The target was a DUF488 family protein from an unclassified Cellulomonas, possibly a single domain of it.

Target sequence: MRKLGNVLGWGYEGRTVEEMLATLRTWETTTVVDVRLNPVSRKPGFSRKSLAAALQQAGIQYVHLKALGNPTDNRAGFAVPDSPQADAAHARFNEEVLGTSEADAALKQIENLAECGAVVLLCFESSASCCHRSLVMDALQARALQTV

Starting minibinder sequence: VSRRRRRLSLAEARDYLAERGIEAPEDLIRRAFAEARRAYEEWPSMSEEEARQYAVLVLHRLQ

Here is the predicted structure of the unmutated complex.
């Protein structure tokens, strides 16, 4: 198996649905994978149903993988990269989320989707270093490196 | 306040590739970076991080 060069991340912080669609179009994205634990937002268009509808109109598949979500009380620890708080929050995510059989199945589903085209992992934070999606991407990369 | 819109750095893009264990012919790396830089300059909303991801994606497609 190849490295997953076609799995990307994107966050809606400070952005609109139209800006998302422009980026997804540039990337020729086939699937958006929502990795939010609770896919709700006060920002117009980014709650699950509205997001799925906008993506469907653009011909892009929407998939919500709750198993890859960050526990709500673990989110604040991601705010400052390279801090003791971030180290603790990352360790907790790796152990409590990525260590589950449900997460393993979700990662496999992302790998299968990536065989069909570019996949974008969606969450809130504009920077991946402040978001659990960076750890999901790291896990996918590690799995790809283990192939024959 | 005025730290917006650094030019996209080829050196940082190479570091990004190296961190991910990605190896490719130099001419393909330069082609992928050129495309990513063009998109980054065209779309003010595209971050450097997103442009680097796009460079990896373009490189993936060229191979």
């Amino acid at each position: 198996m190849r490295k997953l060069g076609n799995v990307l991340g994107w966050g809606y912080e400070g952005r609109t649905v139209e800006e998302m669609l422009a980026t997804l179009r540039t990337w020729e994205t086939t699937t958006v994978v929502d990795v939010r634990l609770n896919p709700v937002s006060r920002k117009p268009g980014f709650s699950r149903k509205s997001l799925a509808a906008a993506l469907q109109q653009a011909g892009i598949q929407y998939v919500h993988l709750k198993a890859l979500g960050n526990p709500t009380d673990n989110r604040a620890g991601f705010a400052v990269p390279d801090s003791p708080q971030a180290d603790a929050a990352h360790a907790r995510f790796n152990e409590e989320v990525l260590g589950t059989s449900e997460a393993d199945a979700a990662l496999k589903q992302i790998e299968n989707l990536a065989e069909c085209g570019a996949v974008v992992l969606l969450c809130f934070e504009s920077s991946a270093s402040c978001c659990h999606r960076s750890l999901v991407m790291d896990a996918l990369q590690a799995r790809a490196l283990q192939t024959v | 306040v005025s730290r917006r819109r650094r030019r996209l750095s080829l050196a940082e893009a190479r570091d990004y590739l190296a961190e991910r264990g990605i190896e490719a012919p130099e001419d393909l790396i330069r082609r992928a970076f050129a495309e990513a830089r063009r998109a980054y300059e065209e779309w003010p909303s595209m971050s450097e991080e997103e442009a680097r991801q796009y460079a990896v994606l373009v490189l993936h497609r060229l191979q």

Every structure and outcome described here came from computational prediction, and no binding was measured.

The first trial combined R20Y in the binder's helix 1 with E49W in helix 3, and ranked lower than the parent sequence. Glu49 had formed a salt bridge with target Arg133 and a hydrogen bond to the Ala128 backbone. Tryptophan lay against target Gly9 and Ala128 but made neither bond, while Tyr20 lost the backbone hydrogen bond to target Gln141. Either mutation could have been responsible.

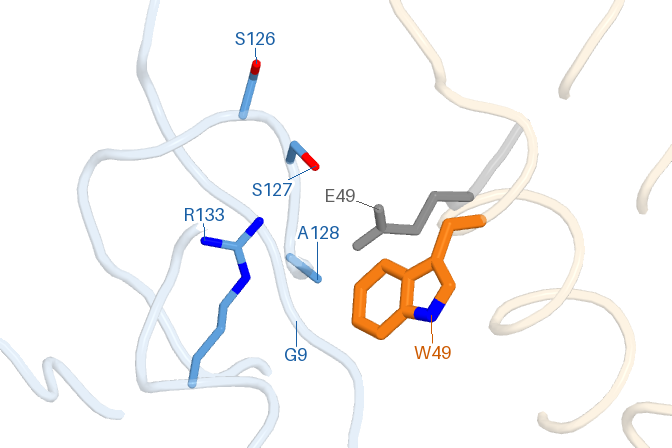
E49W beside target Gly9, Ala128 and Arg133, with the old side chain in gray, the new one in orange and target residues in blue. Dashes in these pictures mark polar contacts in a single prediction; the text follows the consensus of the predictions, so the two can differ.

Next came I22N, in a binder loop, with Y54W in helix 3, and the pair ranked lower. Trp54 rested on target Thr26 and Trp27 as tyrosine had, and position 22 still only grazed target Lys3. Apart from binder Glu49 slipping off target Ser127, the contacts offered little explanation.

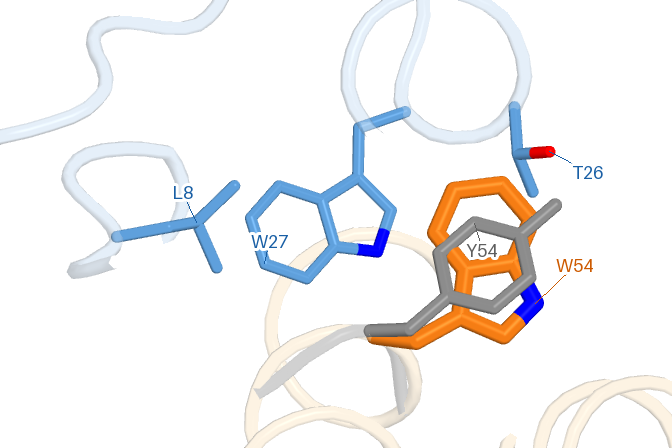
Y54W with target Leu8, Thr26 and Trp27.

E49D and Q53A, both in helix 3, together ranked far lower. Aspartate kept the charge but made no lasting contact, probably being too short to reach target Arg133. Ala53 still touched target Leu8 but could not reproduce the glutamine's hydrogen bond to the backbone of Gly9, in a target strand.

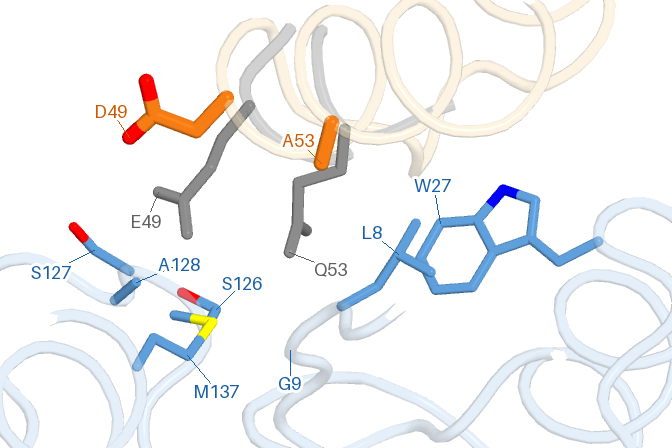
Q53A and E49D with target Leu8, Gly9, Ser127 and Ala128.

With E49N and H60Q, near the start and end of helix 3, the design ranked lower. The neutral Asn49 lost the salt bridge and only brushed target Ala128. His60 had leaned on target Gly5 and Asn6, whereas glutamine hydrogen-bonded to Asn6 and the backbone of Arg2 and Gly5. Whatever those bonds contributed, they did not rescue the pair.

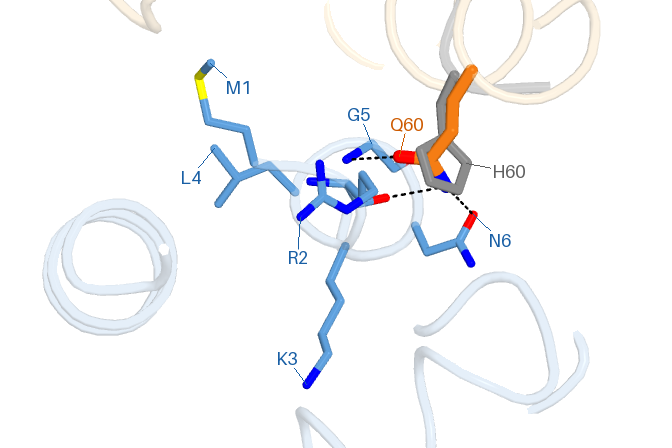
H60Q with target Arg2, Gly5 and Asn6.

Q53E with L57M, a helical turn apart, ranked far lower. The variant could not be placed reliably on the target. Glutamate lacks the amide with which Gln53 probably donated its hydrogen bond to target Gly9, and methionine replaced a branched leucine nestled among target Asn6, Leu8, Trp27 and Ala118. Their effects could not be separated.

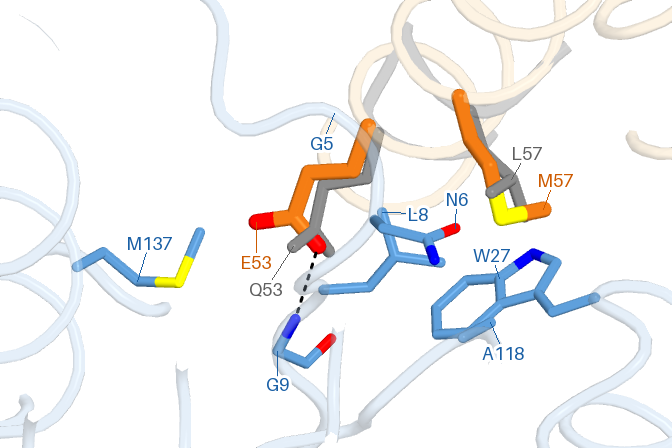
L57M and Q53E with target Leu8, Gly9, Trp27 and Ala118.

On its own, Y54Q ranked far lower. Glutamine kept contact with target Trp27 and even hydrogen-bonded to it, but no longer reached Thr26. A flexible amide was apparently a poor substitute for a ring spanning both residues of that target helix.

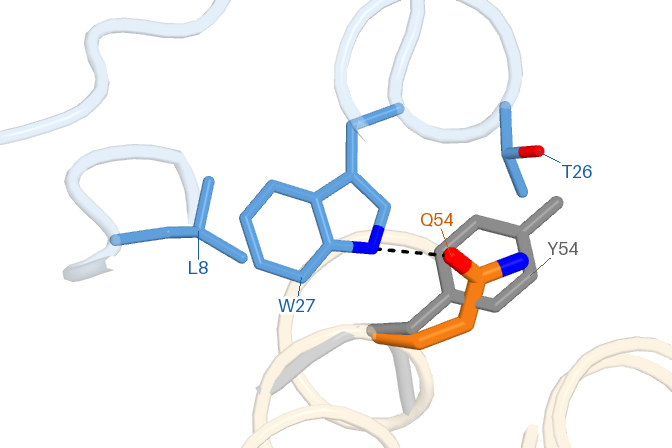
Y54Q with target Leu8, Thr26 and Trp27.

The single mutation Q53L ranked far lower. Leucine stayed against target Leu8 but lost Gly9 and its hydrogen bond, and the nearby binder Glu49 and Glu50 also lost some packing. Together with the alanine and glutamate variants, this suggested that the site needed glutamine's amide as well as its bulk.

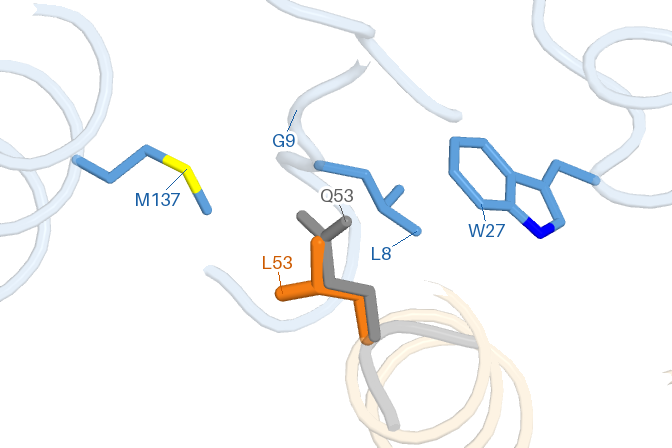
Q53L with target Leu8, Gly9 and Trp27.

I22L, in the loop after helix 1, left the ranking essentially unchanged. Leucine sat more snugly against target Lys3 than isoleucine had, while binder Glu49 lost touch with target Ser127. This peripheral swap between similar hydrophobic residues was not kept.

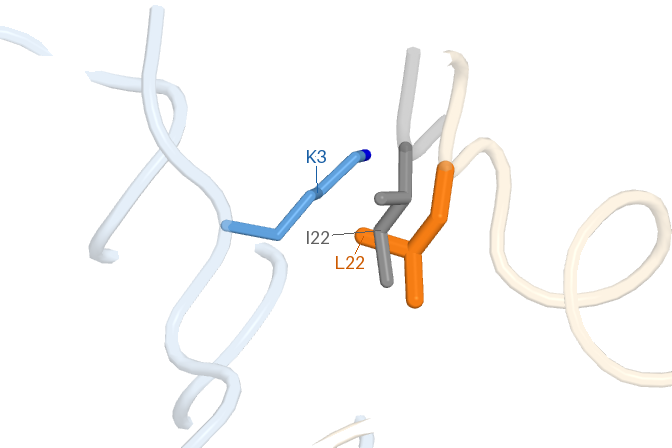
I22L beside target Lys3.

Pairing E50Q with H60Q in helix 3 gave a design that ranked far lower. No dependable binding arrangement was predicted. Glu50 had formed a salt bridge with target Arg15, hydrogen-bonded to Trp10 and lain against Trp10 and Trp27. Since H60Q had earlier been compatible with a defined interface, removing the charge at position 50 was the likelier cause.

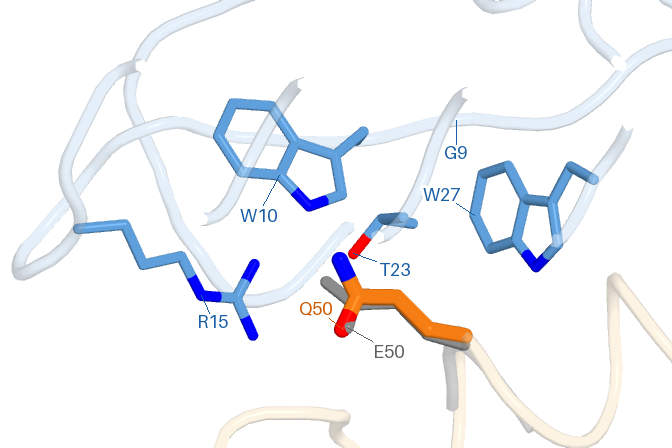
E50Q, laid onto the parent sequence's pose, with target Trp10, Arg15 and Trp27.

S45A, in the loop before helix 3, and V56I, within that helix, ranked lower together. Ser45 had touched target Glu19 and hydrogen-bonded through its backbone to Arg15, but alanine only skimmed both. The bulkier Ile56 met target Gly5 just as valine had. The loop may have sat less well without serine, although neither mutation was tested alone.

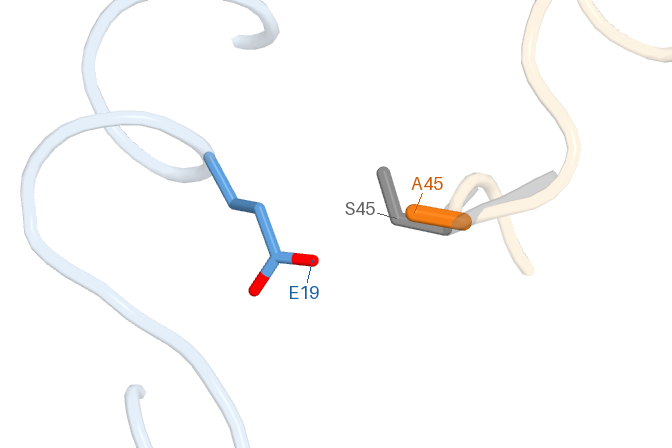
S45A beside target Glu19.

The combination of F33Y in helix 2 and H60R ranked far lower. Position 33 stayed clear of the target in both forms. Arg60 reached the backbone of target Lys3 but left Asn6, and binder Ser45, Glu49 and Gln53 all lost some packing. The long arginine may have shifted the binder, or the added hydroxyl may have disturbed its fold.

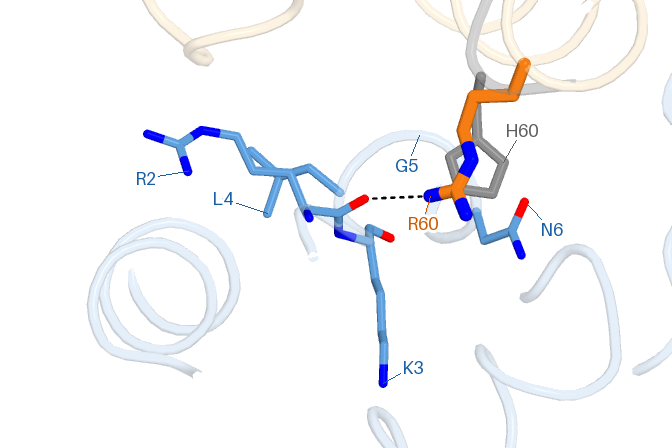
H60R with target Lys3, Gly5 and Asn6.

Y54E ranked far lower. The prediction no longer settled on a trustworthy complex. A carboxylate had replaced the ring that covered target Thr26 and Trp27, and burying a charge against that largely nonpolar surface was probably costly.

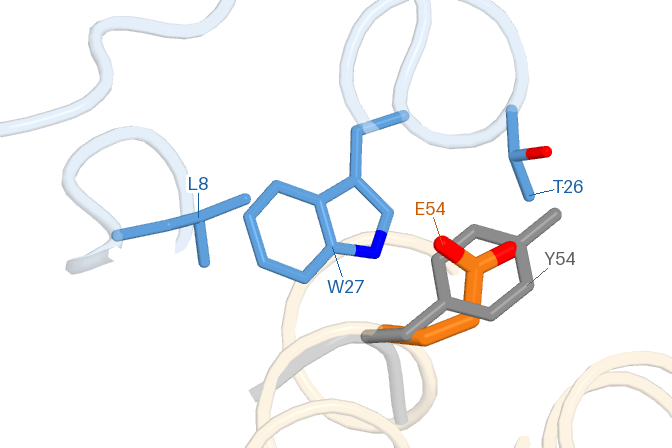
Y54E with target Leu8, Thr26 and Trp27.

Reversing a charge in helix 3 with E50R ranked far lower. Here too the binder's position was uncertain. In the parent arrangement, the new arginine would have faced target Arg15, presumably turning a salt bridge into repulsion.

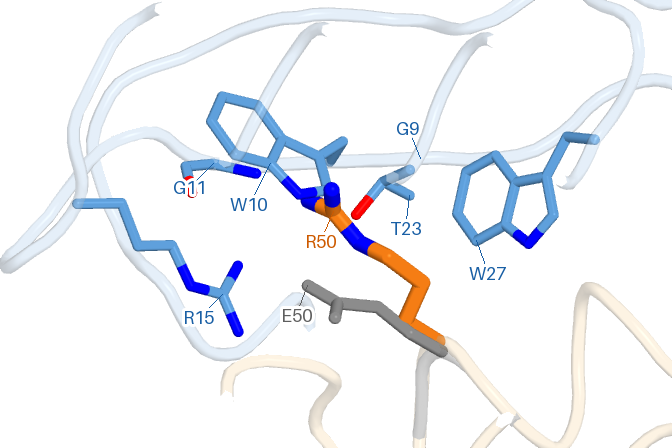
E50R, laid onto the parent sequence's pose, with target Trp10, Arg15 and Trp27.

Shortening the same side chain with E50D ranked higher. Aspartate kept the salt bridge to target Arg15 and the contact with Trp27, while giving up the hydrogen bond and packing with Trp10. The charge therefore seemed to matter more than Trp10 did. A shorter acid may have held the bridge with less loss of freedom, though the contacts alone did not explain the gain. This variant became the parent sequence.

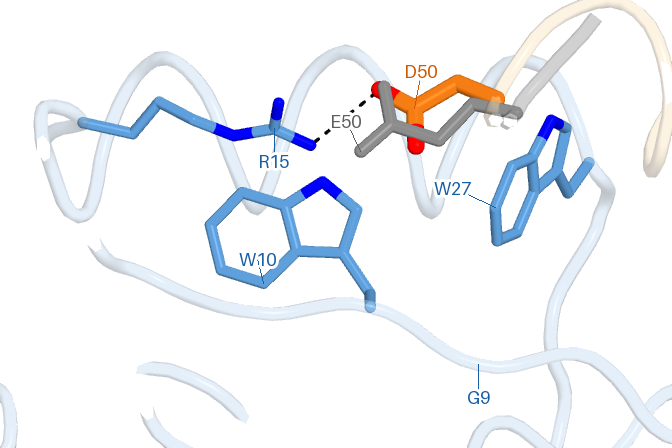
E50D with target Trp10, Arg15 and Trp27.

On that background, Y54S with R61F, near the binder's C-terminus, ranked lower. Serine hydrogen-bonded to target Trp27 but lost the ring's packing, and binder Met46 came away from target Thr26. Phe61 found no stable partner, whereas arginine had bonded to the target's Trp27 backbone and paired with Glu28. Why this cost less than Y54Q alone was unclear, although the parent sequences differed.

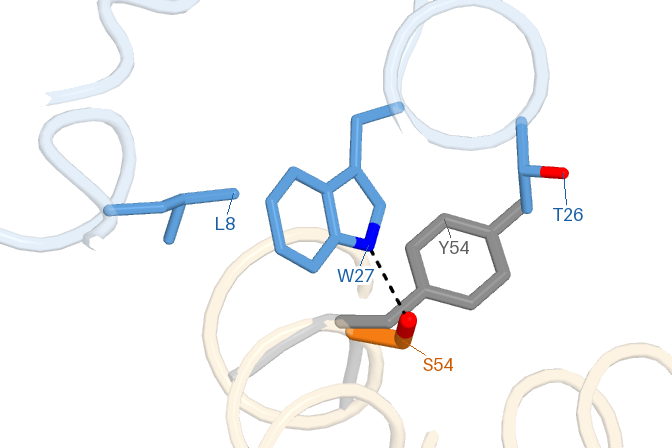
Y54S with target Leu8, Thr26 and Trp27.

S47N, in the loop before helix 3, together with Y54D ranked far lower. Asn47, like serine, made only glancing contact. Asp54 touched target Trp27 but not Thr26, and binder Glu49 lost its salt bridge to target Arg133. Given the result with Y54E, the acid at position 54 was the stronger suspect.

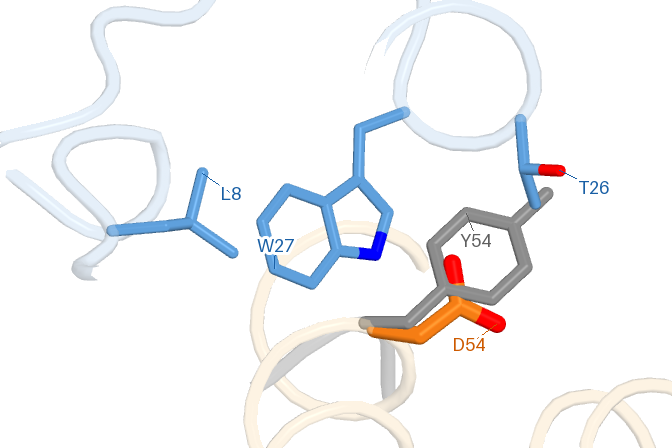
Y54D with target Leu8, Thr26 and Trp27.

W43L, in the same loop, with V56A in helix 3 ranked higher. Leucine preserved the tryptophan's contact with target Ala22, and Ala56 drew back to the faintest contact with target Gly5. Binder Ser45 regained a backbone hydrogen bond to target Arg15 that had lapsed in the parent sequence. Less bulk may have let the binder settle better, but neither mutation could be credited alone. Both were carried forward.

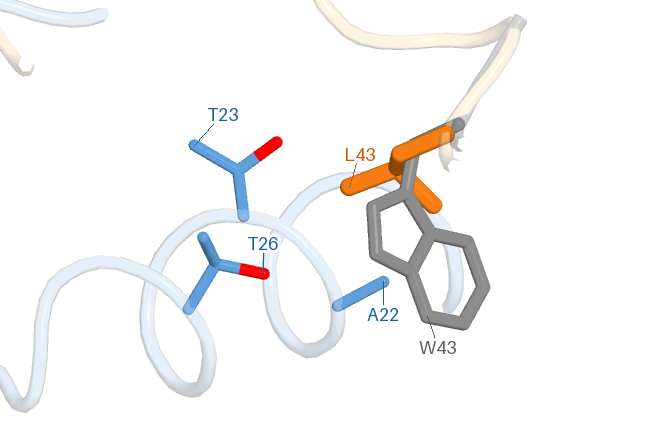
W43L with target Ala22, Thr23 and Thr26.

With E19R in helix 1 and H60N in helix 3, the ranking was about level. Binder Arg19 made a backbone hydrogen bond to target Gln141, where glutamate had made no lasting contact. Asn60 kept target Gly5 but lost Asn6. These changes may have cancelled or simply mattered little, and the parent sequence was retained.

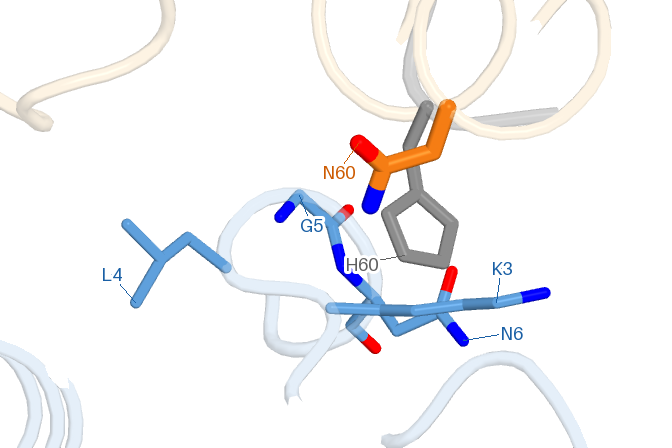
H60N with target Lys3, Gly5 and Asn6.

The best design overall carried W43L, E50D and V56A. It ranked far higher than the starting design, and its interface was predicted with confidence.

Final sequence: VSRRRRRLSLAEARDYLAERGIEAPEDLIRRAFAEARRAYEELPSMSEEDARQYAALVLHRLQ

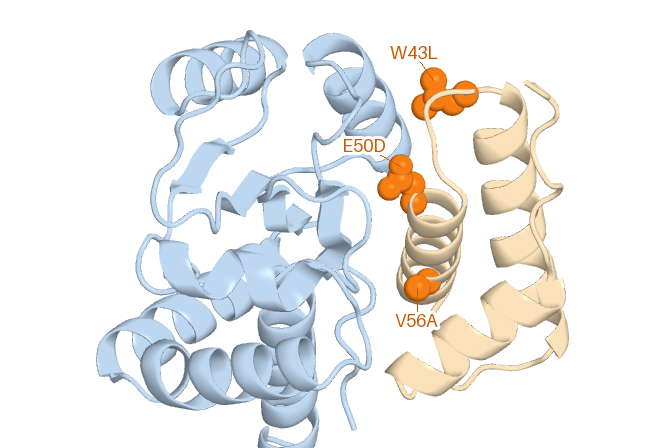
The whole final complex, with the target in pale blue, the binder in pale orange and the side chains that differ from the start as orange spheres.

Against this target, the predictions favored an interface carried by the binder's helix 3. The clearest preferences were for an acid at position 50, ideally aspartate, facing target Arg15, for Gln53 bonded to the target's Gly9 backbone, and for Tyr54 across target Thr26 and Trp27. Paired mutations also supported, less directly, keeping Glu49 to reach target Arg133, Leu57 against target Leu8 and Trp27, and Arg61 beside target Glu28. At the edges, the best design retained Arg20, Ser45 and His60, and the smaller Leu43 and Ala56 were favored as a pair.

The predictions argued against removing or reversing the charge at position 50, replacing the amide at 53, or putting a polar or acidic side chain in place of the ring at 54. New hydrogen bonds at positions 54 and 60 never came with a higher ranking, so preserving the existing salt bridges and packing looked more useful than adding contacts.